The target is a bacterial HIT domain-containing protein, or possibly a single domain of it. Its binding site consists mainly of a helix near the C-terminus and a neighbouring loop. The surface is rich in alanine and glycine, which leave much of the backbone accessible.

Target sequence: MNDTIRRFGHPETLVAETDHWVILLRPDQPTLGSLVLAAKSDAEAFSDLPDAAFADLAVATRGIEAMLRAAVGYAKINYLMLMMVDRHVHYHVIPRYEGERAAAGIAVPDRGWPKAPALGEAVSLDPAGIAALVGLLKGHWPAKG

Starting design, a 75-residue minibinder: MSFAELLRRIFAGHSDSERLGYYRSFADDSPEQIAIILKHLAKKAGIKELPPDFAAEVREFARRVRREIEAERRR

This is the structural model for those sequences.
């Protein structure tokens, strides 16, 4: 488990896991259901991931989109790869919608709609809010098989 | 209030899909984790006091939910 995964709050933020990827709830929610899709590899550049991680991205993204479609009902979904301070390969996964969405007693407007996501205008979750939203999202992750 | 009334009030504003999402997660969660989530949802529903023997009620609830979800998975 690399340091980027830990800095995004694993294991408390863990929603789901594939062979090569960890799906974490972002503690700061620019939109409701915003996630970190983090590679299990220690690679710091995208092209340094093993080939199997690229293939497994199809599994991870299908699961994320099914889960977030059910739980949030987004209009668009954005994947942003921004390795800077968090140096290991990861995406921010940002569901996008007009107005506001609410779940687990947490309401988040998409303040950047219809332009780039407003990553700096996030709702910060306390530990109980993280637990509740993770619980809801985990329950919508597609069953294996 | 009773634990059953607590659950009714917590989930009153939730669709069947939302409730099922929680229950599927609860089937794999510890009673302690379930308790954290139920307390949060109760607070968000404006519920100020929890039922007596809340920890014990959550343990029984966890067993019930696990049985229900595992039966669903086998169908």
């Amino acid at each position: 488990m690399n340091d980027t995964i830990r800095r995004f709050g694993h294991p408390e933020t863990l929603v789901a896991e594939t062979d090569h990827w960890v799906i974490l709830l972002r503690p700061d929610q620019p939109t409701l259901g915003s996630l970190v899709l983090a590679a299990k590899s220690d690679a710091e550049a995208f092209s340094d991931l093993p080939d199997a991680a690229f293939a497994d991205l199809a599994v991870a993204t299908r699961g994320i989109e099914a889960m977030l479609r059910a739980a949030v009902g987004y209009a668009k979904i954005n994947y942003l790869m921004l390795m800077m301070v968090d140096r290991h390969v990861h995406y921010h996964v940002i569901p996008r919608y007009e107005g506001e969405r609410a779940a687990a007693g947490i309401a988040v407007p998409d303040r950047g709609w219809p332009k780039a996501p407003a990553l700096g205008e996030a709702v910060s979750l306390d530990p109980a809010g993280i637990a509740a939203l993770v619980g809801l999202l985990k329950g919508h992750w597609p069953a294996k098989g | 209030m009773s634990f059953a009334e607590l659950l009714r009030r917590i989930f009153a504003g939730h669709s069947d899909s939302e409730r099922l999402g929680y229950y599927r997660s609860f089937a794999d969660d510890s009673p302690e984790q379930i308790a954290i989530i139920l307390k949060h949802l109760a607070k968000k529903a404006g519920i100020k006091e929890l039922p007596p023997d809340f920890a014990a009620e959550v343990r029984e609830f966890a067993r019930r939910v696990r049985r229900e979800i595992e039966a669903e998975r086998r169908r």

All structures and outcomes here are computed rather than measured, with effects on binding predicted by evaluating modelled interfaces.

The binder's second helix lies along target residues Gly135 to Gly139. Its third helix covers target Ala128, Ala131 and Ala132 and reaches the target loop at Ala104 and Gly105. Each variant makes one edit to the binder and is compared with the template, the best design up to that point.

## Variant 1: position 41

Changing leucine 41 to phenylalanine gives a variant that ranks far worse than the starting design. Binder Leu41, in the third helix, rests against target Ala104, whereas the variant cannot be placed reliably on the target. A rigid aromatic ring may be too bulky this close to the target loop.

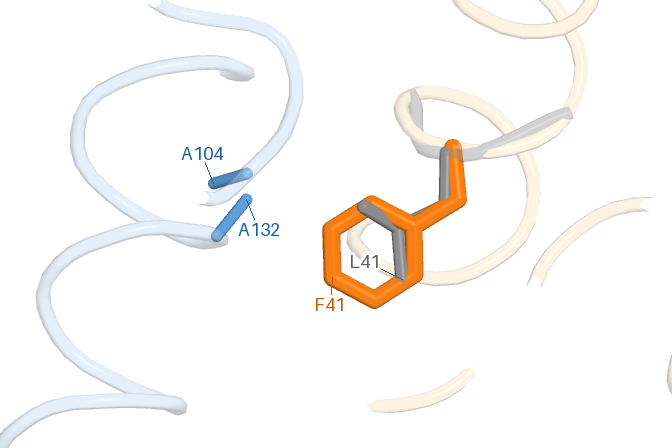
Leucine 41 (gray) to phenylalanine (orange), overlaid on the template's pose, with target Ala104 and Ala132 in blue. Here and below, any dashes link polar atoms that lie close in one sampled model; some don't hold up in repeat predictions, and the text doesn't count them.

## Variant 2: position 29

The edit of aspartate 29 to valine ranks far worse. Asp29 sits in a binder loop and forms a salt bridge with target Lys138. With valine, no dependable complex emerges. Its branching next to the backbone may suit the loop poorly, so the result need not mean that the charge is required.

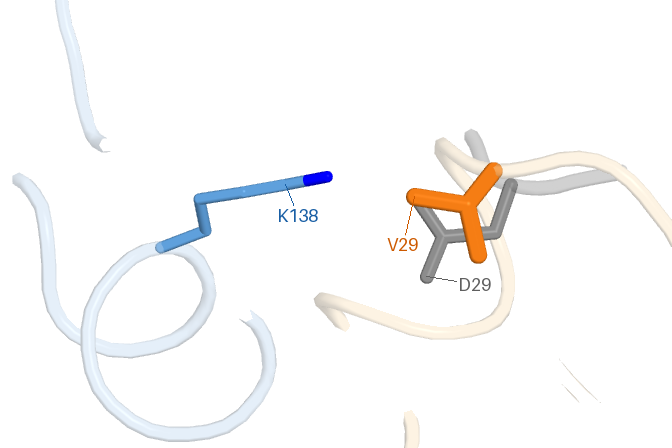
Aspartate 29 to valine, overlaid on the template's pose, with target Lys138.

## Variant 3: position 18

With glutamate 18 changed to isoleucine, the design ranks far worse. Glu18, early in the binder's second helix, only grazes target Leu136 and His140, yet the variant's placement becomes uncertain. Such faint contacts explain little, although the position may prefer an acidic group to a hydrocarbon.

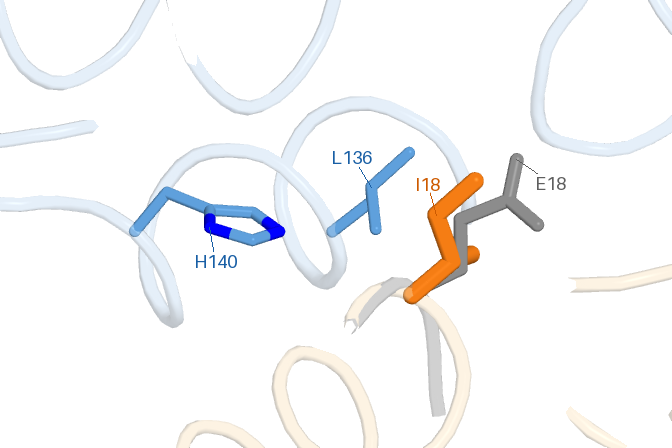
Glutamate 18 to isoleucine, overlaid on the template's pose, with target Leu136 and His140.

## Variant 4: position 24

Editing arginine 24 to leucine ranks far worse. In the binder's second helix, Arg24 lies against target Gly139. Leucine is shorter and uncharged, and either difference could matter, but the variant yields no trustworthy interface from which to judge.

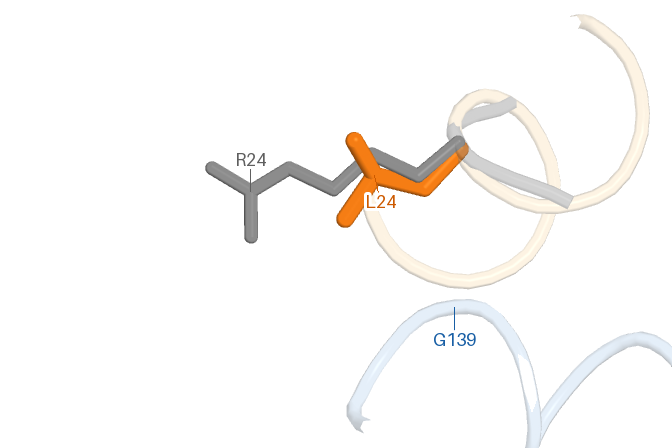
Arginine 24 to leucine, overlaid on the template's pose, with target Gly139.

## Variant 5: position 17

A change of serine 17 to tyrosine ranks far worse. Ser17, near the start of the binder's second helix, makes only glancing contact with target His140. The variant has no well-defined binding mode, perhaps because a large ring is hard to accommodate at this edge of the site.

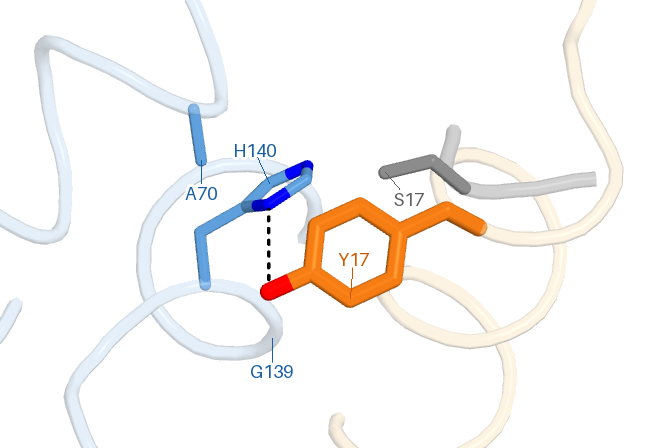
Serine 17 to tyrosine, with target Ala70, Gly139 and His140.

## Variant 6: position 18

The variant taking glutamate 18 to lysine ranks far worse. The light contacts of binder Glu18 with target Leu136 and His140 give way to an uncertain arrangement of the two chains. Both removing and reversing the charge have now been costly, which suggests that the acid matters.

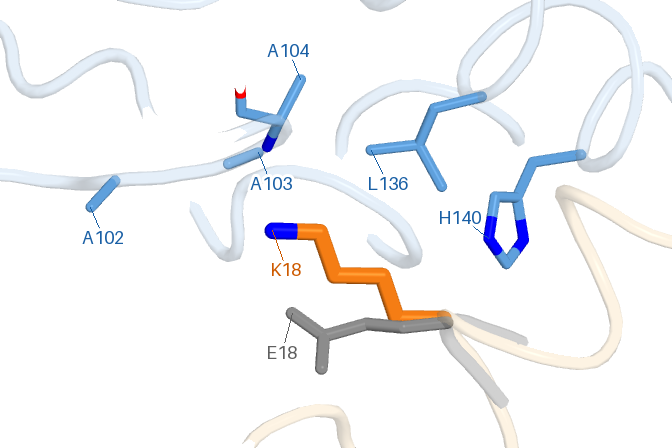
Glutamate 18 to lysine, overlaid on the template's pose, with target Ala102 to Ala104, Leu136 and His140.

## Variant 7: position 14

Changing histidine 14 to aspartate ranks better, and this variant becomes the template. Neither residue, in the loop before the binder's second helix, keeps a consistent contact with the target, so the contacts do not explain the gain. Aspartate often stabilizes the N-terminal end of a helix, making an effect within the binder plausible.

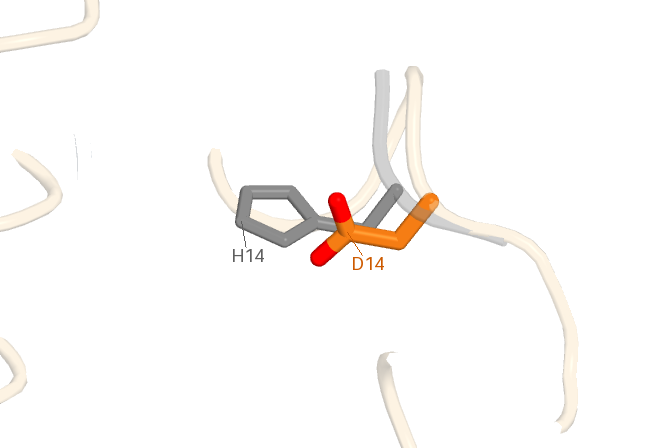
Histidine 14 to aspartate, with no target residue near enough to be drawn.

## Variant 8: position 22

The edit of tyrosine 22 to phenylalanine ranks far worse than the new template. Tyr22, in the binder's second helix, leans on target Leu136. Phenylalanine keeps the ring and lacks only the hydroxyl, yet the complex is no longer predicted with confidence. The hydroxyl therefore seems important, although the packing contact does not show why.

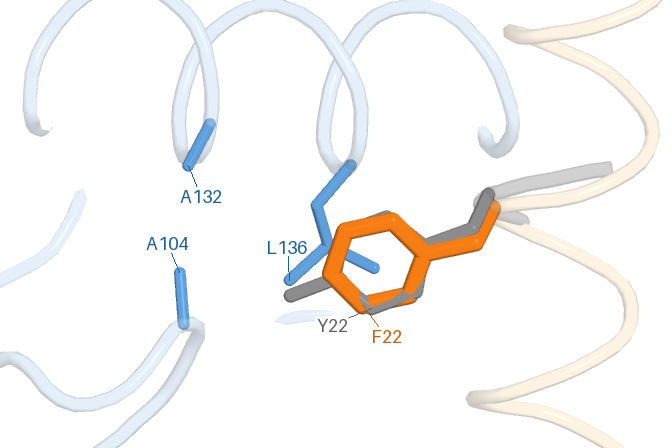
Tyrosine 22 to phenylalanine, overlaid on the template's pose, with target Ala104, Ala132 and Leu136.

## Variant 9: position 29

With aspartate 29 changed to methionine, the design ranks better, and Met29 joins Asp14 in the template. The salt bridge to target Lys138 disappears, as does the packing of binder Ser25 against that lysine, while Met29 merely brushes target Gly135. The salt bridge is thus dispensable in the model, but these contacts do not account for the gain. Flexible, unbranched methionine may fit the loop in a way that valine cannot.

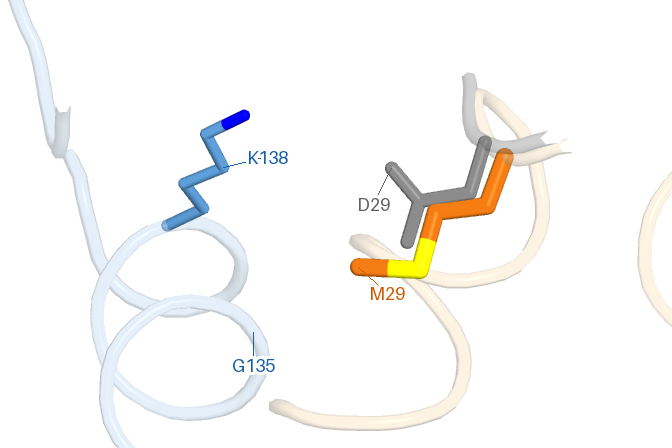
Aspartate 29 to methionine, with target Gly135 and Lys138.

## Variant 10: position 22

Editing tyrosine 22 to histidine ranks far worse. The binder adopts a different pose, in which His22 leaves target Leu136 to lie against Ala102, Ala103, Gly105 and Ile106, with a hydrogen bond to the Gly105 backbone. The smaller, more polar ring may be unable to hold the original arrangement, and its new contacts apparently do not compensate.

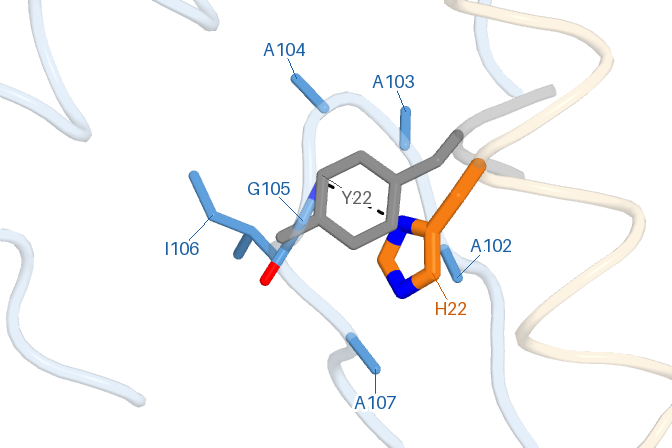
Tyrosine 22 to histidine, with the template overlaid on the new pose and target Ala102 to Ala107 drawn.

## Variant 11: position 36

The variant taking isoleucine 36 to methionine ranks far worse. Ile36, in the binder's third helix, sits against target Ala128, whereas Met36 loses that contact and only skims target Ala131. An alanine offers just a methyl group for packing, which compact isoleucine probably covers better than a long, mobile chain does.

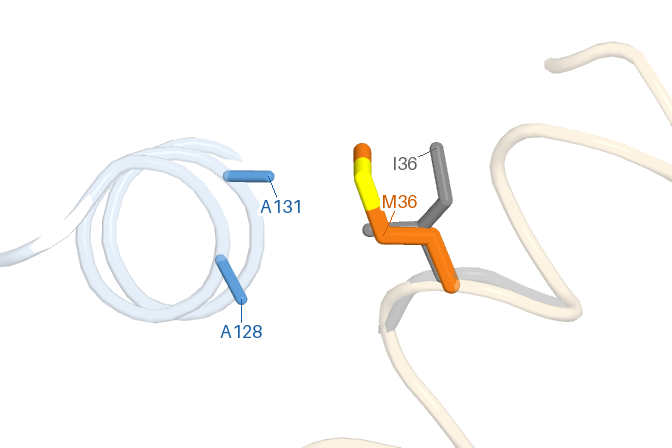
Isoleucine 36 to methionine, with target Ala128 and Ala131.

## Variant 12: position 18

A change of glutamate 18 to arginine ranks far worse. In the current template, binder Glu18 lies against target Ala103 and Leu136 and hydrogen bonds to the backbone of target Ala104. Arginine leaves the binder without a credible placement. As with lysine, a long, positive side chain appears ill suited here.

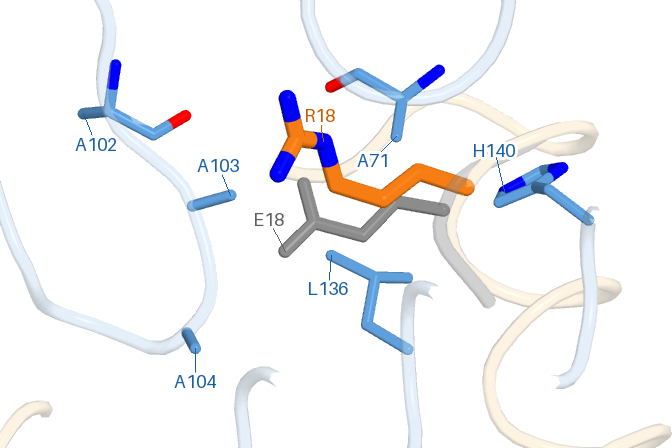
Glutamate 18 to arginine, overlaid on the template's pose, with target residues including Ala103, Ala104, Leu136 and His140.

## Variant 13: position 36

Changing isoleucine 36 to leucine ranks worse. Packing against target Ala128 fades to marginal contact with Ala128 and Ala131. Elsewhere, binder Tyr22 gains a hydrogen bond to the backbone of target Ala104, which is not enough to offset the edit. Since leucine and isoleucine are isomers, shape seems to matter here beyond size and hydrophobicity.

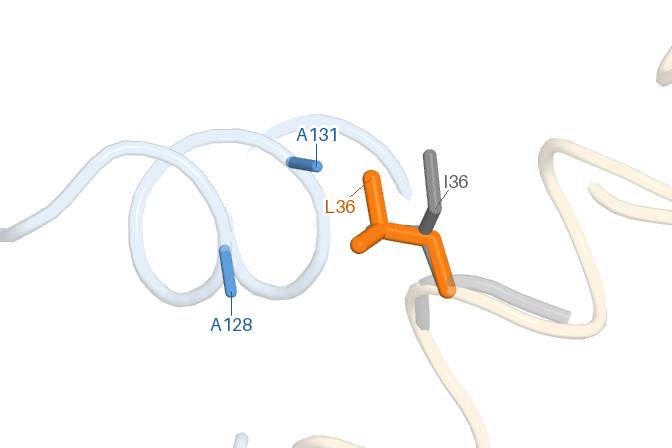
Isoleucine 36 to leucine, with target Ala128 and Ala131.

## Variant 14: position 40

The edit of histidine 40 to glutamine ranks far worse. His40, in the binder's third helix, spans both parts of the site, hydrogen bonding to the backbone of target Ala104 while resting on target Ala128 and Ala132. The variant gives no convincing complex. Glutamine can also form hydrogen bonds, so the flat, rigid ring may be what allows both roles at once.

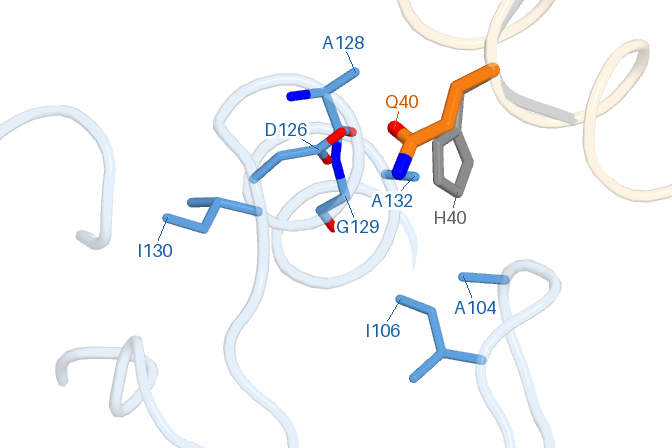
Histidine 40 to glutamine, overlaid on the template's pose, with target residues including Ala104, Ala128 and Ala132.

## Variant 15: position 22

With tyrosine 22 changed to valine, the design ranks far worse. Valine is probably too short to reproduce the contact of binder Tyr22 with target Leu136, and the binder's position becomes uncertain. Together with phenylalanine and histidine, this points to a need for both the ring and the hydroxyl of tyrosine.

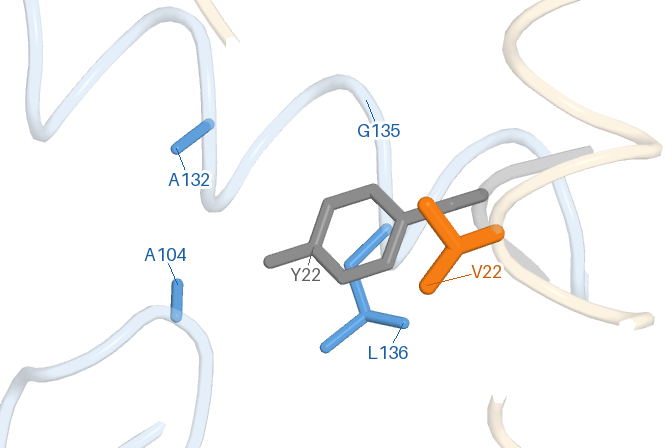
Tyrosine 22 to valine, overlaid on the template's pose, with target Ala104, Ala132, Gly135 and Leu136.

## Variant 16: position 25

Editing serine 25 to isoleucine ranks far worse. Ser25, in the binder's second helix, nestles against target Gly135 and hydrogen bonds to its backbone. No reliable interface is found for the variant. Isoleucine has no hydroxyl for that bond, and its bulk probably prevents the close approach that glycine permits.

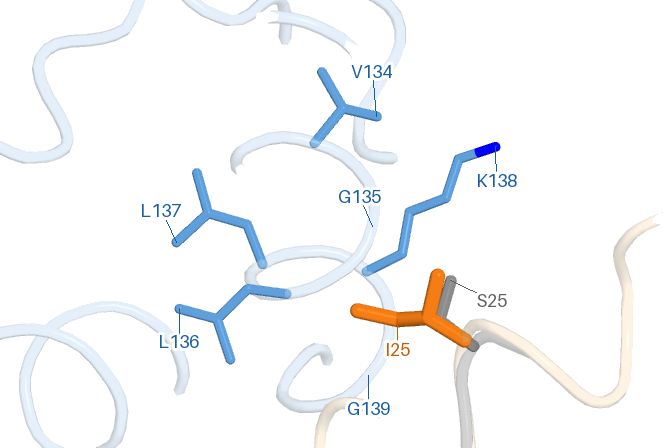
Serine 25 to isoleucine, overlaid on the template's pose, with target Val134 to Gly139.

## Variant 17: position 18

The variant taking glutamate 18 to aspartate ranks better and becomes the template. Binder Asp18 stays against target Leu136, gives up the contacts with target Ala103 and Ala104, and hydrogen bonds to target His140. The backbone of binder Ser17 loses its own bond to that histidine. The shorter side chain appears to keep the favorable charge while placing it better for His140.

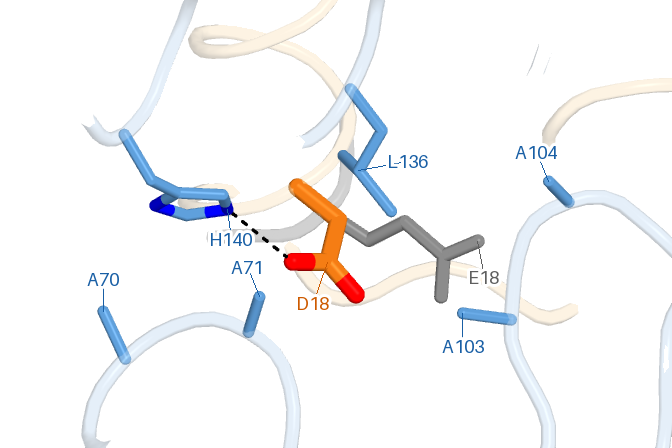
Glutamate 18 to aspartate, with target residues including Ala103, Ala104, Leu136 and His140.

## Variant 18: position 21

A change of glycine 21 to proline ranks far worse. Gly21, in the binder's second helix, lies just within reach of target Gly135 and Gly139. Pro21 instead presses on target His140, the pose shifts, and binder Asp18 loses its packing with target Leu136 and its bond to His140. Proline adds bulk and lacks a backbone amide hydrogen, so it may both crowd the interface and distort the helix.

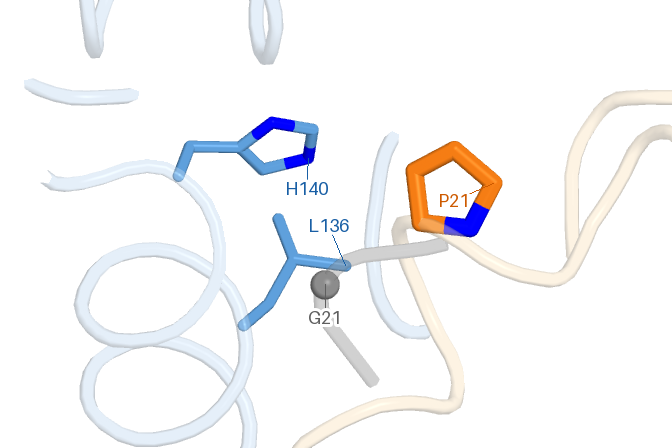
Glycine 21 to proline, with the template overlaid on the new pose and target Leu136 and His140 drawn.

## The resulting design

The best design is variant 17, which carries histidine 14 to aspartate, glutamate 18 to aspartate and aspartate 29 to methionine. It ranks far better than the starting design, and its interface is predicted with confidence.

Final sequence: MSFAELLRRIFAGDSDSDRLGYYRSFADMSPEQIAIILKHLAKKAGIKELPPDFAAEVREFARRVRREIEAERRR

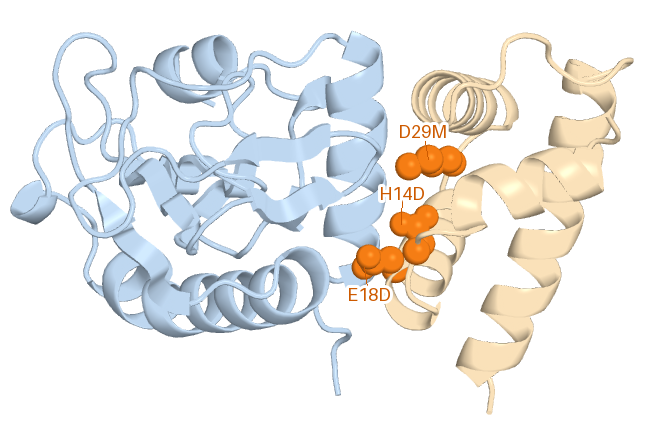
The whole final complex, with the target in pale blue, the binder in pale orange and the side chains that differ from the start as orange spheres.

## What the predictions favor

The predictions favor a close fit to the target's small residues, supported by hydrogen bonds to its exposed backbone. On the binder's second helix, this means a short acid at position 18 for target Leu136 and His140, and tyrosine at 22 against Leu136. Position 25 favors a small hydroxyl side chain, which in the final design bonds to the backbone of target Gly135 and Gly139.

On the third helix, they favor isoleucine at 36 over target Ala128, histidine at 40 between the target's helix and loop, and leucine at 41 against target Ala104. Binder Ile37 covers target Ala131 and Ala132, and binder Lys44 meets target Gly105, although no variant tests either. In the binder's loops, Asp14 and Met29 are preferred despite little or no target contact, and a salt bridge to target Lys138 is not needed.

The predictions argue against bulkier residues at binder positions 17, 25 and 41, proline at 21, leucine at 24, valine at 29, and a positive or hydrophobic residue at 18. Even conservative replacements of binder Tyr22, Ile36 and His40 rank worse or far worse, suggesting that this surface rewards the exact shape of a side chain as well as its chemical class.